Substitutions in a nanobody directed at a DUF1476 protein

The target was a DUF1476 domain-containing protein from Pseudomonadota, possibly a single domain of it: MTTFDEREQAFENKFKHDEELQFRIFARRAKLIGLWAAGHLGLDGEDAAGYARQIVDVDFAEPGHRDILRRIHEDFQAKGVDISEHRIEKEMEILLEEARRQIYES

The starting nanobody, numbered sequentially along its chain, was: QVQLVESGGGLVQAGGSLRLSCAASGFDLFDDLAAWYRQAPGKEREWVAAISMYSSAAKYADSVKGRFTISRDNAKNTVYLQMNSLKPEDTAVYYCYVMDEEDYWGQGTQVTVSA

Folding the sequences together gives this model.
């Protein structure tokens, strides 16, 4: 079990009784990390939006949130973007808090 | 600009069925997960079901699993909620929700289930 998995589980437990907020927060985080990753892949405009949509779909469809981490890292490797899984994990942690702030303040 | 218009609500007897529709305009970018929420009088709004715009993967609240089915028709920019085996406790205003740059909510459609 990794520190990333432990933090994800802790967040899910914190919002266990509020499926409305949990759904919106994780969906928002997936969009934010998708846009972040698209930028590193050299995508902009509609291409960046399309990439983010794919990340949102993967995160929604699969149990857990490690699948989008793995997908982004694979896409980085395919394009020669030298960003580690650890760095992607750190960004996902930052963006989880940003997503929470956006949903609570909306 | 995204507009969401719900329809298909009404009065139905317990055990009956209704199909809700949510037609989206400006939705040609497929940026979103789509969802249905509901709010009964004096209660907090609750999530009912959600669907992915690409994979048609669907998730349901425990209270509606096995009775409700969410679906979408991308060609019509429409999301559906098929509600079967309706119970009086399903009585609520049902809202369509789409996540994009901002949250988009429809105006709601009333569902009333009589005993």
């Amino acid at each position: 079990m990794t520190t990333f998995d432990e933090r994800e589980q802790a967040f899910e437990n914190k919002f266990k009784h509020d499926e409305e907020l949990q759904f919106r927060i994780f969906a928002r985080r997936a969009k934010l990390i998708g846009l972040w990753a698209a930028g590193h892949l050299g995508l902009d405009g509609e291409d960046a939006a399309g990439y983010a949509r794919q990340i949102v779909d993967v995160d929604f469809a699969e149990p857990g949130h490690r699948d989008i981490l793995r997908r982004i890292h694979e896409d980085f490797q395919a394009k020669g973007v030298d960003i580690s899984e650890h760095r992607i994990e750190k960004e996902m942690e930052i963006l989880l808090e940003e997503a929470r702030r956006q949903i609570y303040e909306s | 600009q995204v507009q969401l218009v719900e329809s298909g609500g009404g009065l139905v007897q317990a055990g009956g069925s209704l199909r809700l529709s949510c037609a989206a305009s400006g939705f040609d970018l497929f940026d979103d997960l789509a969802a249905w929420y509901r709010q009964a009088p004096g209660k907090e709004r609750e999530w009912v079901a959600a669907i992915s715009m690409y994979s048609s993967a669907a998730k349901y609240a425990d209270s509606v699993k096995g009775r409700f089915t969410i679906s979408r028709d991308n060609a019509k920019n429409t999301v559906y909620l098929q509600m079967n085996s309706l119970k009086p406790e399903d009585t609520a205003v049902y809202y369509c929700y789409v996540m994009d740059e901002e949250d988009y909510w429809g105006q709601g459609t009333q569902v009333t289930v009589s005993a």

Every structure and binding outcome described here was predicted by computation rather than measured.

The first trial made the substitution A57R in the nanobody's CDR2, where alanine rested against the target's Phe60 and Ala61. Predicted binding was stronger, and the variant became the current lead. Arginine kept both contacts, perhaps covering them better with its long aliphatic stem. The benefit may also have been indirect: the binder's Asp32 gained a salt bridge to target Lys31, while some packing elsewhere was lost.

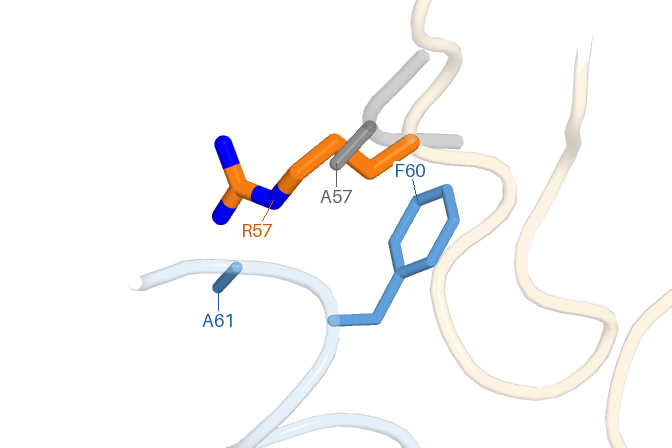
A57R beside target Phe60 and Ala61, with the old side chain gray, the new one orange and target residues blue. The close-ups each come from a single predicted structure, whose polar contacts are dashed; the discussion ignores those that don't recur across predictions.

A50S altered a CDR2 alanine that lay against the target's Phe23 and Phe60. The calculation disfavored it. Serine touched the same rings, but probably paid a price for burying a hydroxyl in nonpolar surroundings.

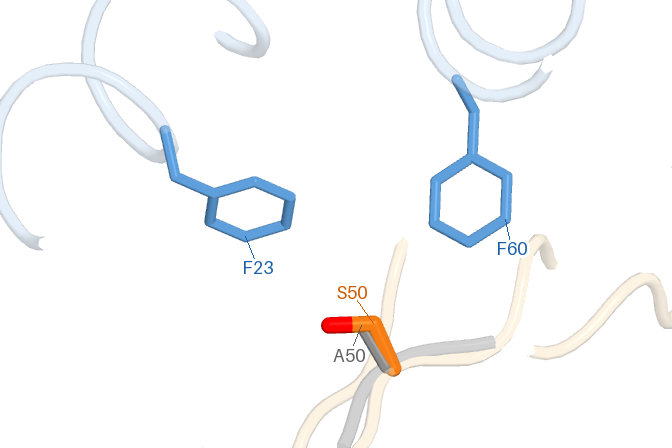
A50S with target Phe23 and Phe60.

R57I replaced the new arginine, still in contact with target Phe60 and Ala61. This variant scored far below the current lead, and no reliable binding mode emerged. Since both alanine and arginine had been accommodated, isoleucine's branching close to the backbone may have been the difficulty.

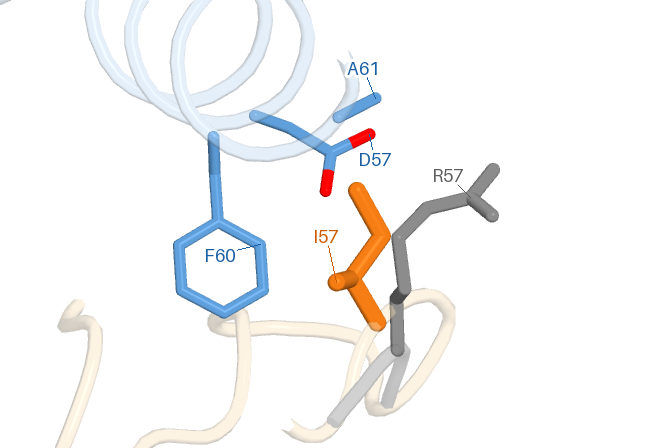
R57I laid onto the earlier design's pose, with target Asp57, Phe60 and Ala61.

In CDR1, L33W exchanged a leucine nestled among the target's Phe23, Val56 and Phe60. It was predicted to destabilize the complex greatly, leaving the nanobody's placement uncertain. The rigid indole was probably too large for this hydrophobic site.

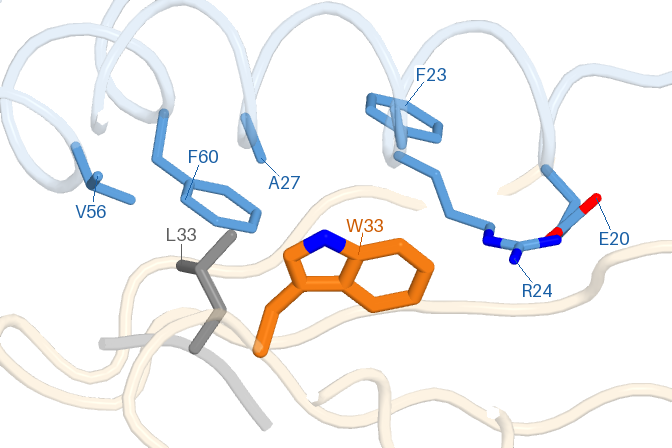
L33W with target residues including Phe23, Val56 and Phe60.

L33D put aspartate in place of the same leucine. Predicted binding was far weaker, again without a dependable structure. A carboxylate here would presumably give up its water and find no compensating partner among the nonpolar side chains.

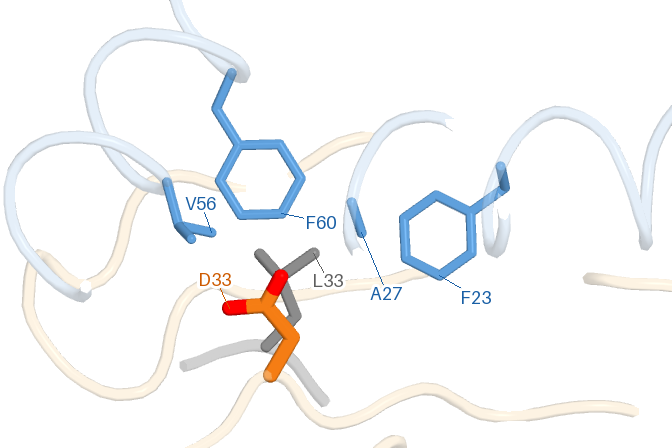
L33D with target Phe23, Ala27, Val56 and Phe60.

The next trial combined S52G, Y54M and S55F in CDR2 with D103A in CDR3. Both serines had hydrogen-bonded to the target's Asp57, Tyr54 had lain along target Arg53, Gln54 and Asp57, and Asp103 had formed salt bridges with target Arg24 and Arg28. The set was heavily disfavored by the calculation and gave no trustworthy pose. Removing polar partners from both regions was a plausible cause, though no single substitution could be blamed.

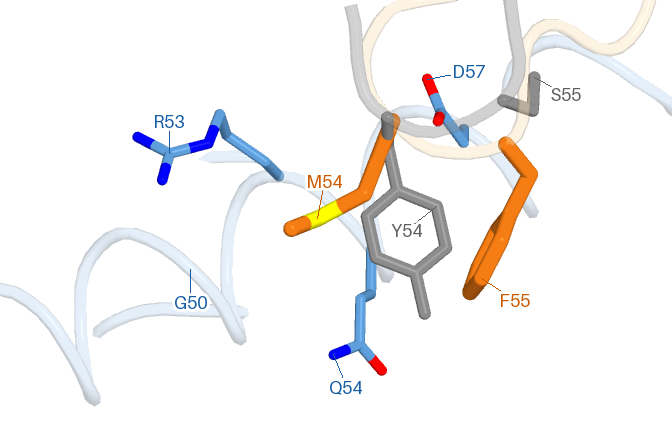
Y54M and S55F with target Gly50, Arg53, Gln54 and Asp57.

D103E lengthened the acidic CDR3 side chain that paired with target Arg24 and Arg28. It scored above the current lead and took its place. Glutamate kept the Arg24 bridge, lost the one to Arg28 and reached the target's Ile103, while the binder's Asp32 picked up a bridge to target Arg53. The extra methylene may have allowed charge pairing and nonpolar contact at once.

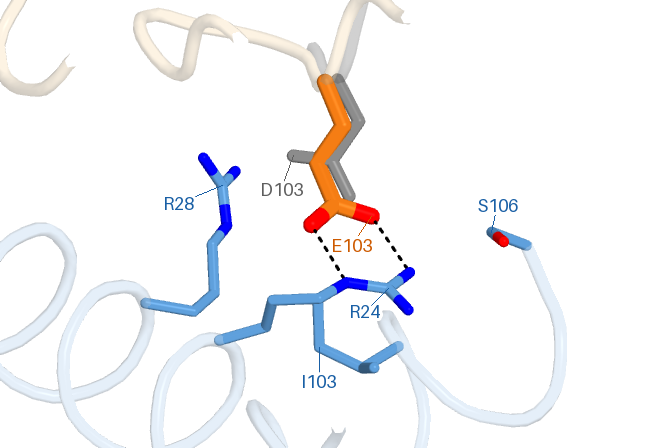
D103E with target Arg24, Arg28, Ile103 and Ser106.

F30P in CDR1 was then tried with D100G, E102Y and E103H in CDR3. Phe30 and Glu102 had only grazed the target's Arg53 and Arg28, respectively; Asp100 had made a backbone hydrogen bond to Arg28, and Glu103 held the Arg24 bridge. Predicted binding was much weaker. Gly100 preserved the backbone bond and Pro30 stayed peripheral, but Tyr102 made no lasting contact, and His103 leaned on Arg28 with no salt bridge. Stripping negative charge from a loop facing arginines likely contributed.

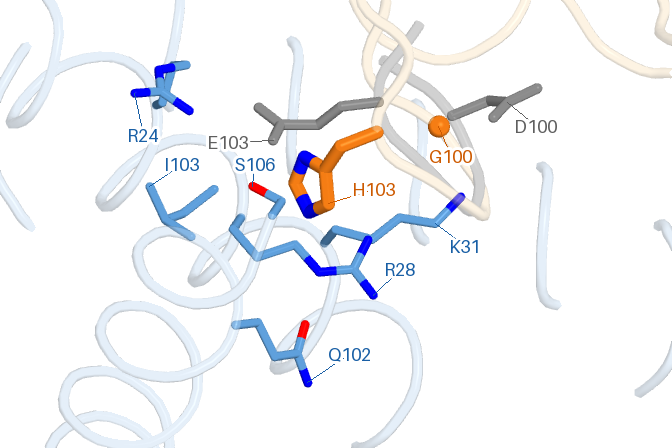
E103H and D100G with target residues including Arg24, Arg28 and Lys31.

Another trial joined D28T, D32Y and L33A in CDR1 to M53P in CDR2. Asp28 and Met53 had no persistent target contacts, Asp32 bridged to target Lys31 and Arg53, and Leu33 sat among Phe23, Val56 and Phe60. The combination was predicted to stabilize the complex and became the current lead. Tyr32 lay against Arg53, Ala33 touched only Phe60, Pro53 met target Val56 and Asp57, and Thr28 stayed clear of the target. The binder's Ala35 also regained contact with Phe23, and framework Tyr37 hydrogen-bonded to the backbone of target Glu20. A smaller residue 33 may have let the surfaces settle together while proline took over the Val56 contact, but the individual contributions were not separated.

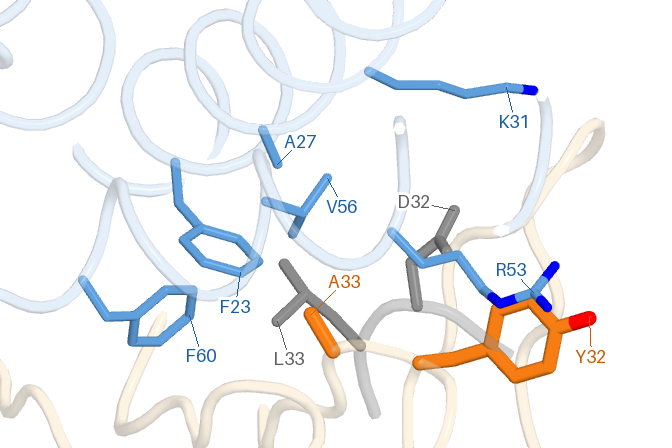
L33A and D32Y with target residues including Phe23, Lys31, Arg53, Val56 and Phe60.

D31L changed a CDR1 aspartate that now just brushed the target's Arg53. Predicted binding was essentially unchanged, and the substitution was not kept. Leucine did pack against Arg53, but a contact at the rim apparently added little.

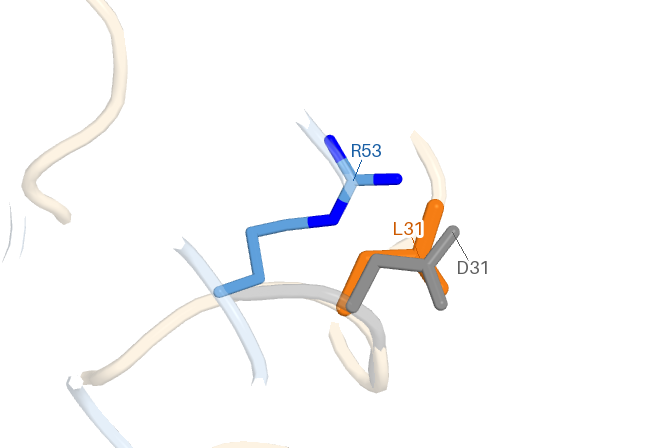
D31L with target Arg53.

A35I, S52L, R57Y and Y97F were introduced together. Ala35 in CDR1 had touched target Phe23, and Tyr97 in CDR3 both Phe23 and Arg24. Ser52 had hydrogen-bonded to target Asp57, with which the binder's Arg57 by now formed a salt bridge. The variant scored far below the current lead and could not be placed with confidence. Crowding near the phenylalanines and loss of partners for Asp57 were both possible reasons.

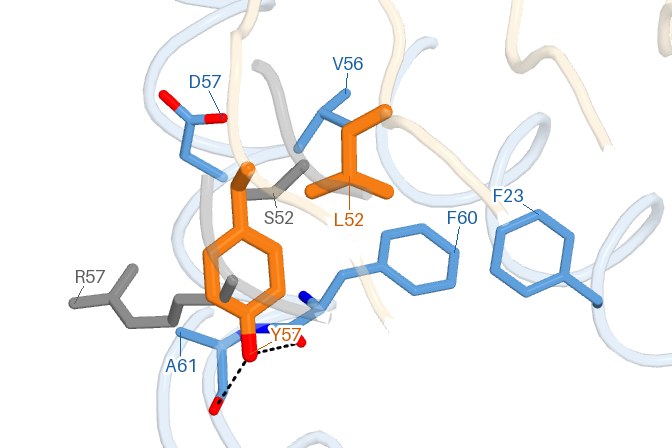
R57Y and S52L with target Phe23, Val56, Asp57, Phe60 and Ala61.

The following trial comprised A33I, P53S, M99D and E101D. Ala33 had contacted target Phe60, and Pro53 Val56 and Asp57. In CDR3, Met99 had stretched across target Arg24, Ala27 and Arg28, while Glu101 bound Arg28 through its backbone and Lys31 through its charge. The calculation strongly disfavored the set. Ile33 reached Val56, Asp99 paired with Arg28, and Asp101 kept the Lys31 bridge. Ser53 hydrogen-bonded to Asp57, but the binder's Ser52 and Ser55 lost their side-chain bonds to it, and Tyr54 its bond to target Arg53. The new contacts may not have repaid this rearrangement of CDR2.

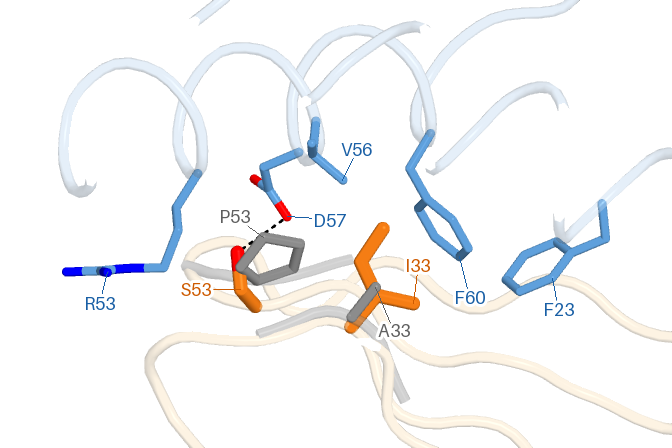
A33I and P53S with target Phe23, Arg53, Val56, Asp57 and Phe60.

M99D was next made alone, removing the methionine that covered target Arg24, Ala27 and Arg28. It scored about level with the current lead, which was retained. Aspartate gained a salt bridge to Arg28, seemingly offset by the lost packing and by the binder's Glu101 releasing Arg28 and Lys31. The preceding trial's large drop therefore probably required at least one of its other substitutions.

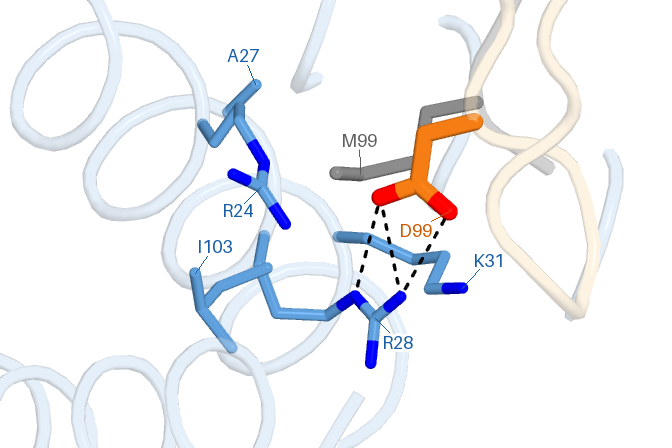
M99D with target residues including Arg24, Ala27, Arg28 and Lys31.

Y32F, A35T, S52G and D100I formed the next set. Tyr32 had rested on target Arg53 and Ala35 on Phe23; Ser52 had bonded to Asp57, and the backbone of Asp100 to Lys31. Predicted binding was far weaker, with no well-defined complex. A branched, polar threonine beside Phe23 or the missing serine hydroxyl could have been responsible, among other possibilities.

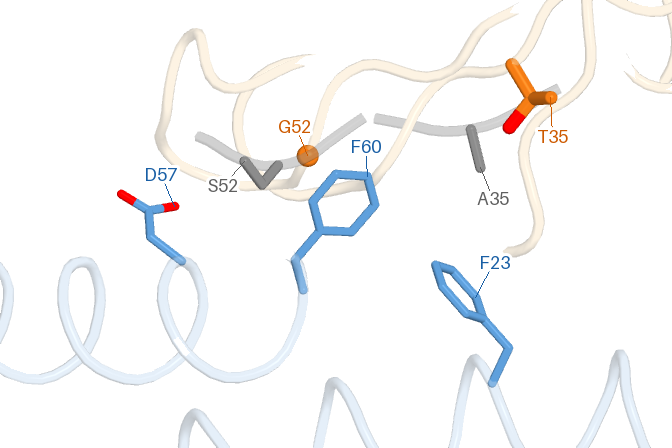
S52G and A35T with target Phe23, Asp57 and Phe60.

A33R replaced the CDR1 alanine next to the target's Phe60. It was predicted to destabilize the complex severely, and no credible pose was found. Together with tryptophan and aspartate, arginine suggested that this site excluded both great bulk and charge.

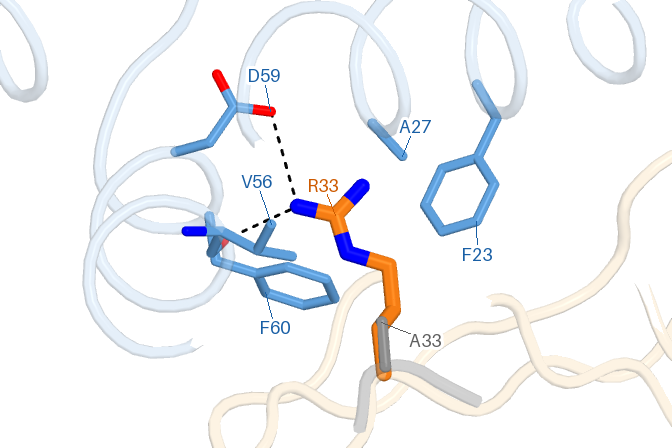
A33R with target residues including Phe23, Val56 and Phe60.

E102R reversed the charge of a CDR3 residue with no consistent target contact. The calculation was nearly indifferent, and the current lead stayed. Arginine only skimmed target Arg28, so the side chain probably faced mostly solvent.

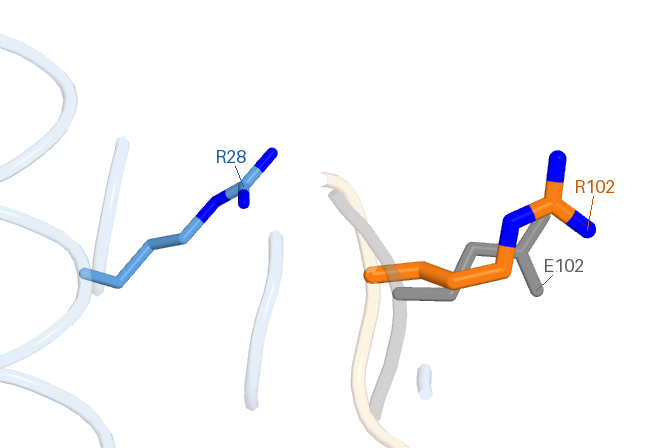
E102R with target Arg28.

Y32I, A35I, S52L and E101K were applied together. The outgoing residues had engaged the target's Arg53, Phe23, Asp57, and Arg28 with Lys31, respectively. The variant scored far below the current lead, and its binding mode was unresolved. Lys101 would have faced like charges, and larger residues at 35 and 52 may have crowded the interface, though neither explanation was tested alone.

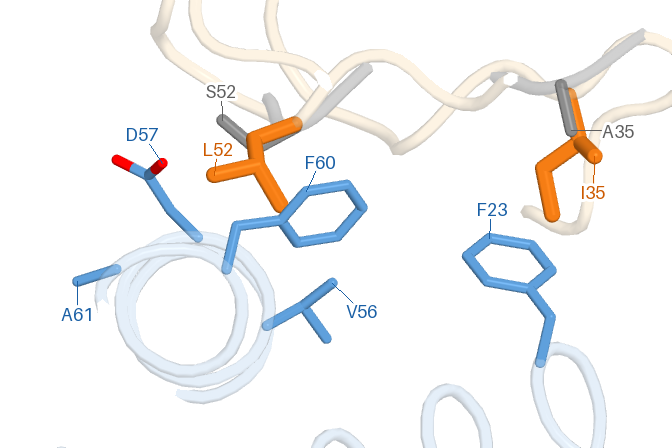
S52L and A35I laid onto the earlier design's pose, with target residues including Phe23, Asp57 and Phe60.

The best design overall carried D28T, D32Y, L33A, M53P, A57R and D103E. It scored far above the starting nanobody, with moderate confidence in its predicted interface, and had this sequence: QVQLVESGGGLVQAGGSLRLSCAASGFTLFDYAAAWYRQAPGKEREWVAAISPYSSRAKYADSVKGRFTISRDNAKNTVYLQMNSLKPEDTAVYYCYVMDEEEYWGQGTQVTVSA

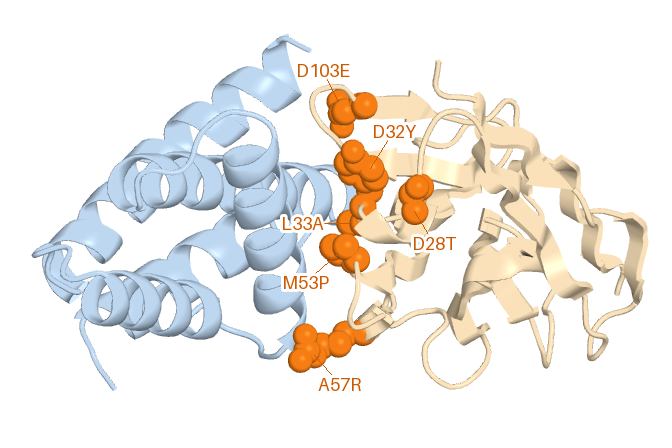
The whole final complex, with the target pale blue, the binder pale orange and side chains that differ from the start as orange spheres.

The predictions favored a close, nonpolar fit over the target's Phe23 and Phe60, made by alanines at binder positions 33, 35 and 50 and bordered by Trp47, Tyr97 and Pro53. Leucine was also accommodated at 33, whereas tryptophan or a charge there, and serine at 50, were disfavored. Around target Asp57, the favored design presented Ser52, Ser55 and Arg57. Arginine outscored alanine and isoleucine at 57, and every variant lacking Ser52 fared badly, although always with other substitutions present.

Toward the target's basic Arg24, Arg28 and Lys31, the predictions favored an acidic CDR3, with Glu101 retained and glutamate preferred to aspartate at 103. Tyr32 and Tyr54 covered target Arg53, and framework Tyr37 and Arg45 engaged target Glu20. Binder positions 31, 99 and 102 tolerated the changes tried without gain. On these predictions, the things to avoid were bulk or buried polarity against the phenylalanines and, less certainly, the loss of polar partners for Asp57 and the basic patch.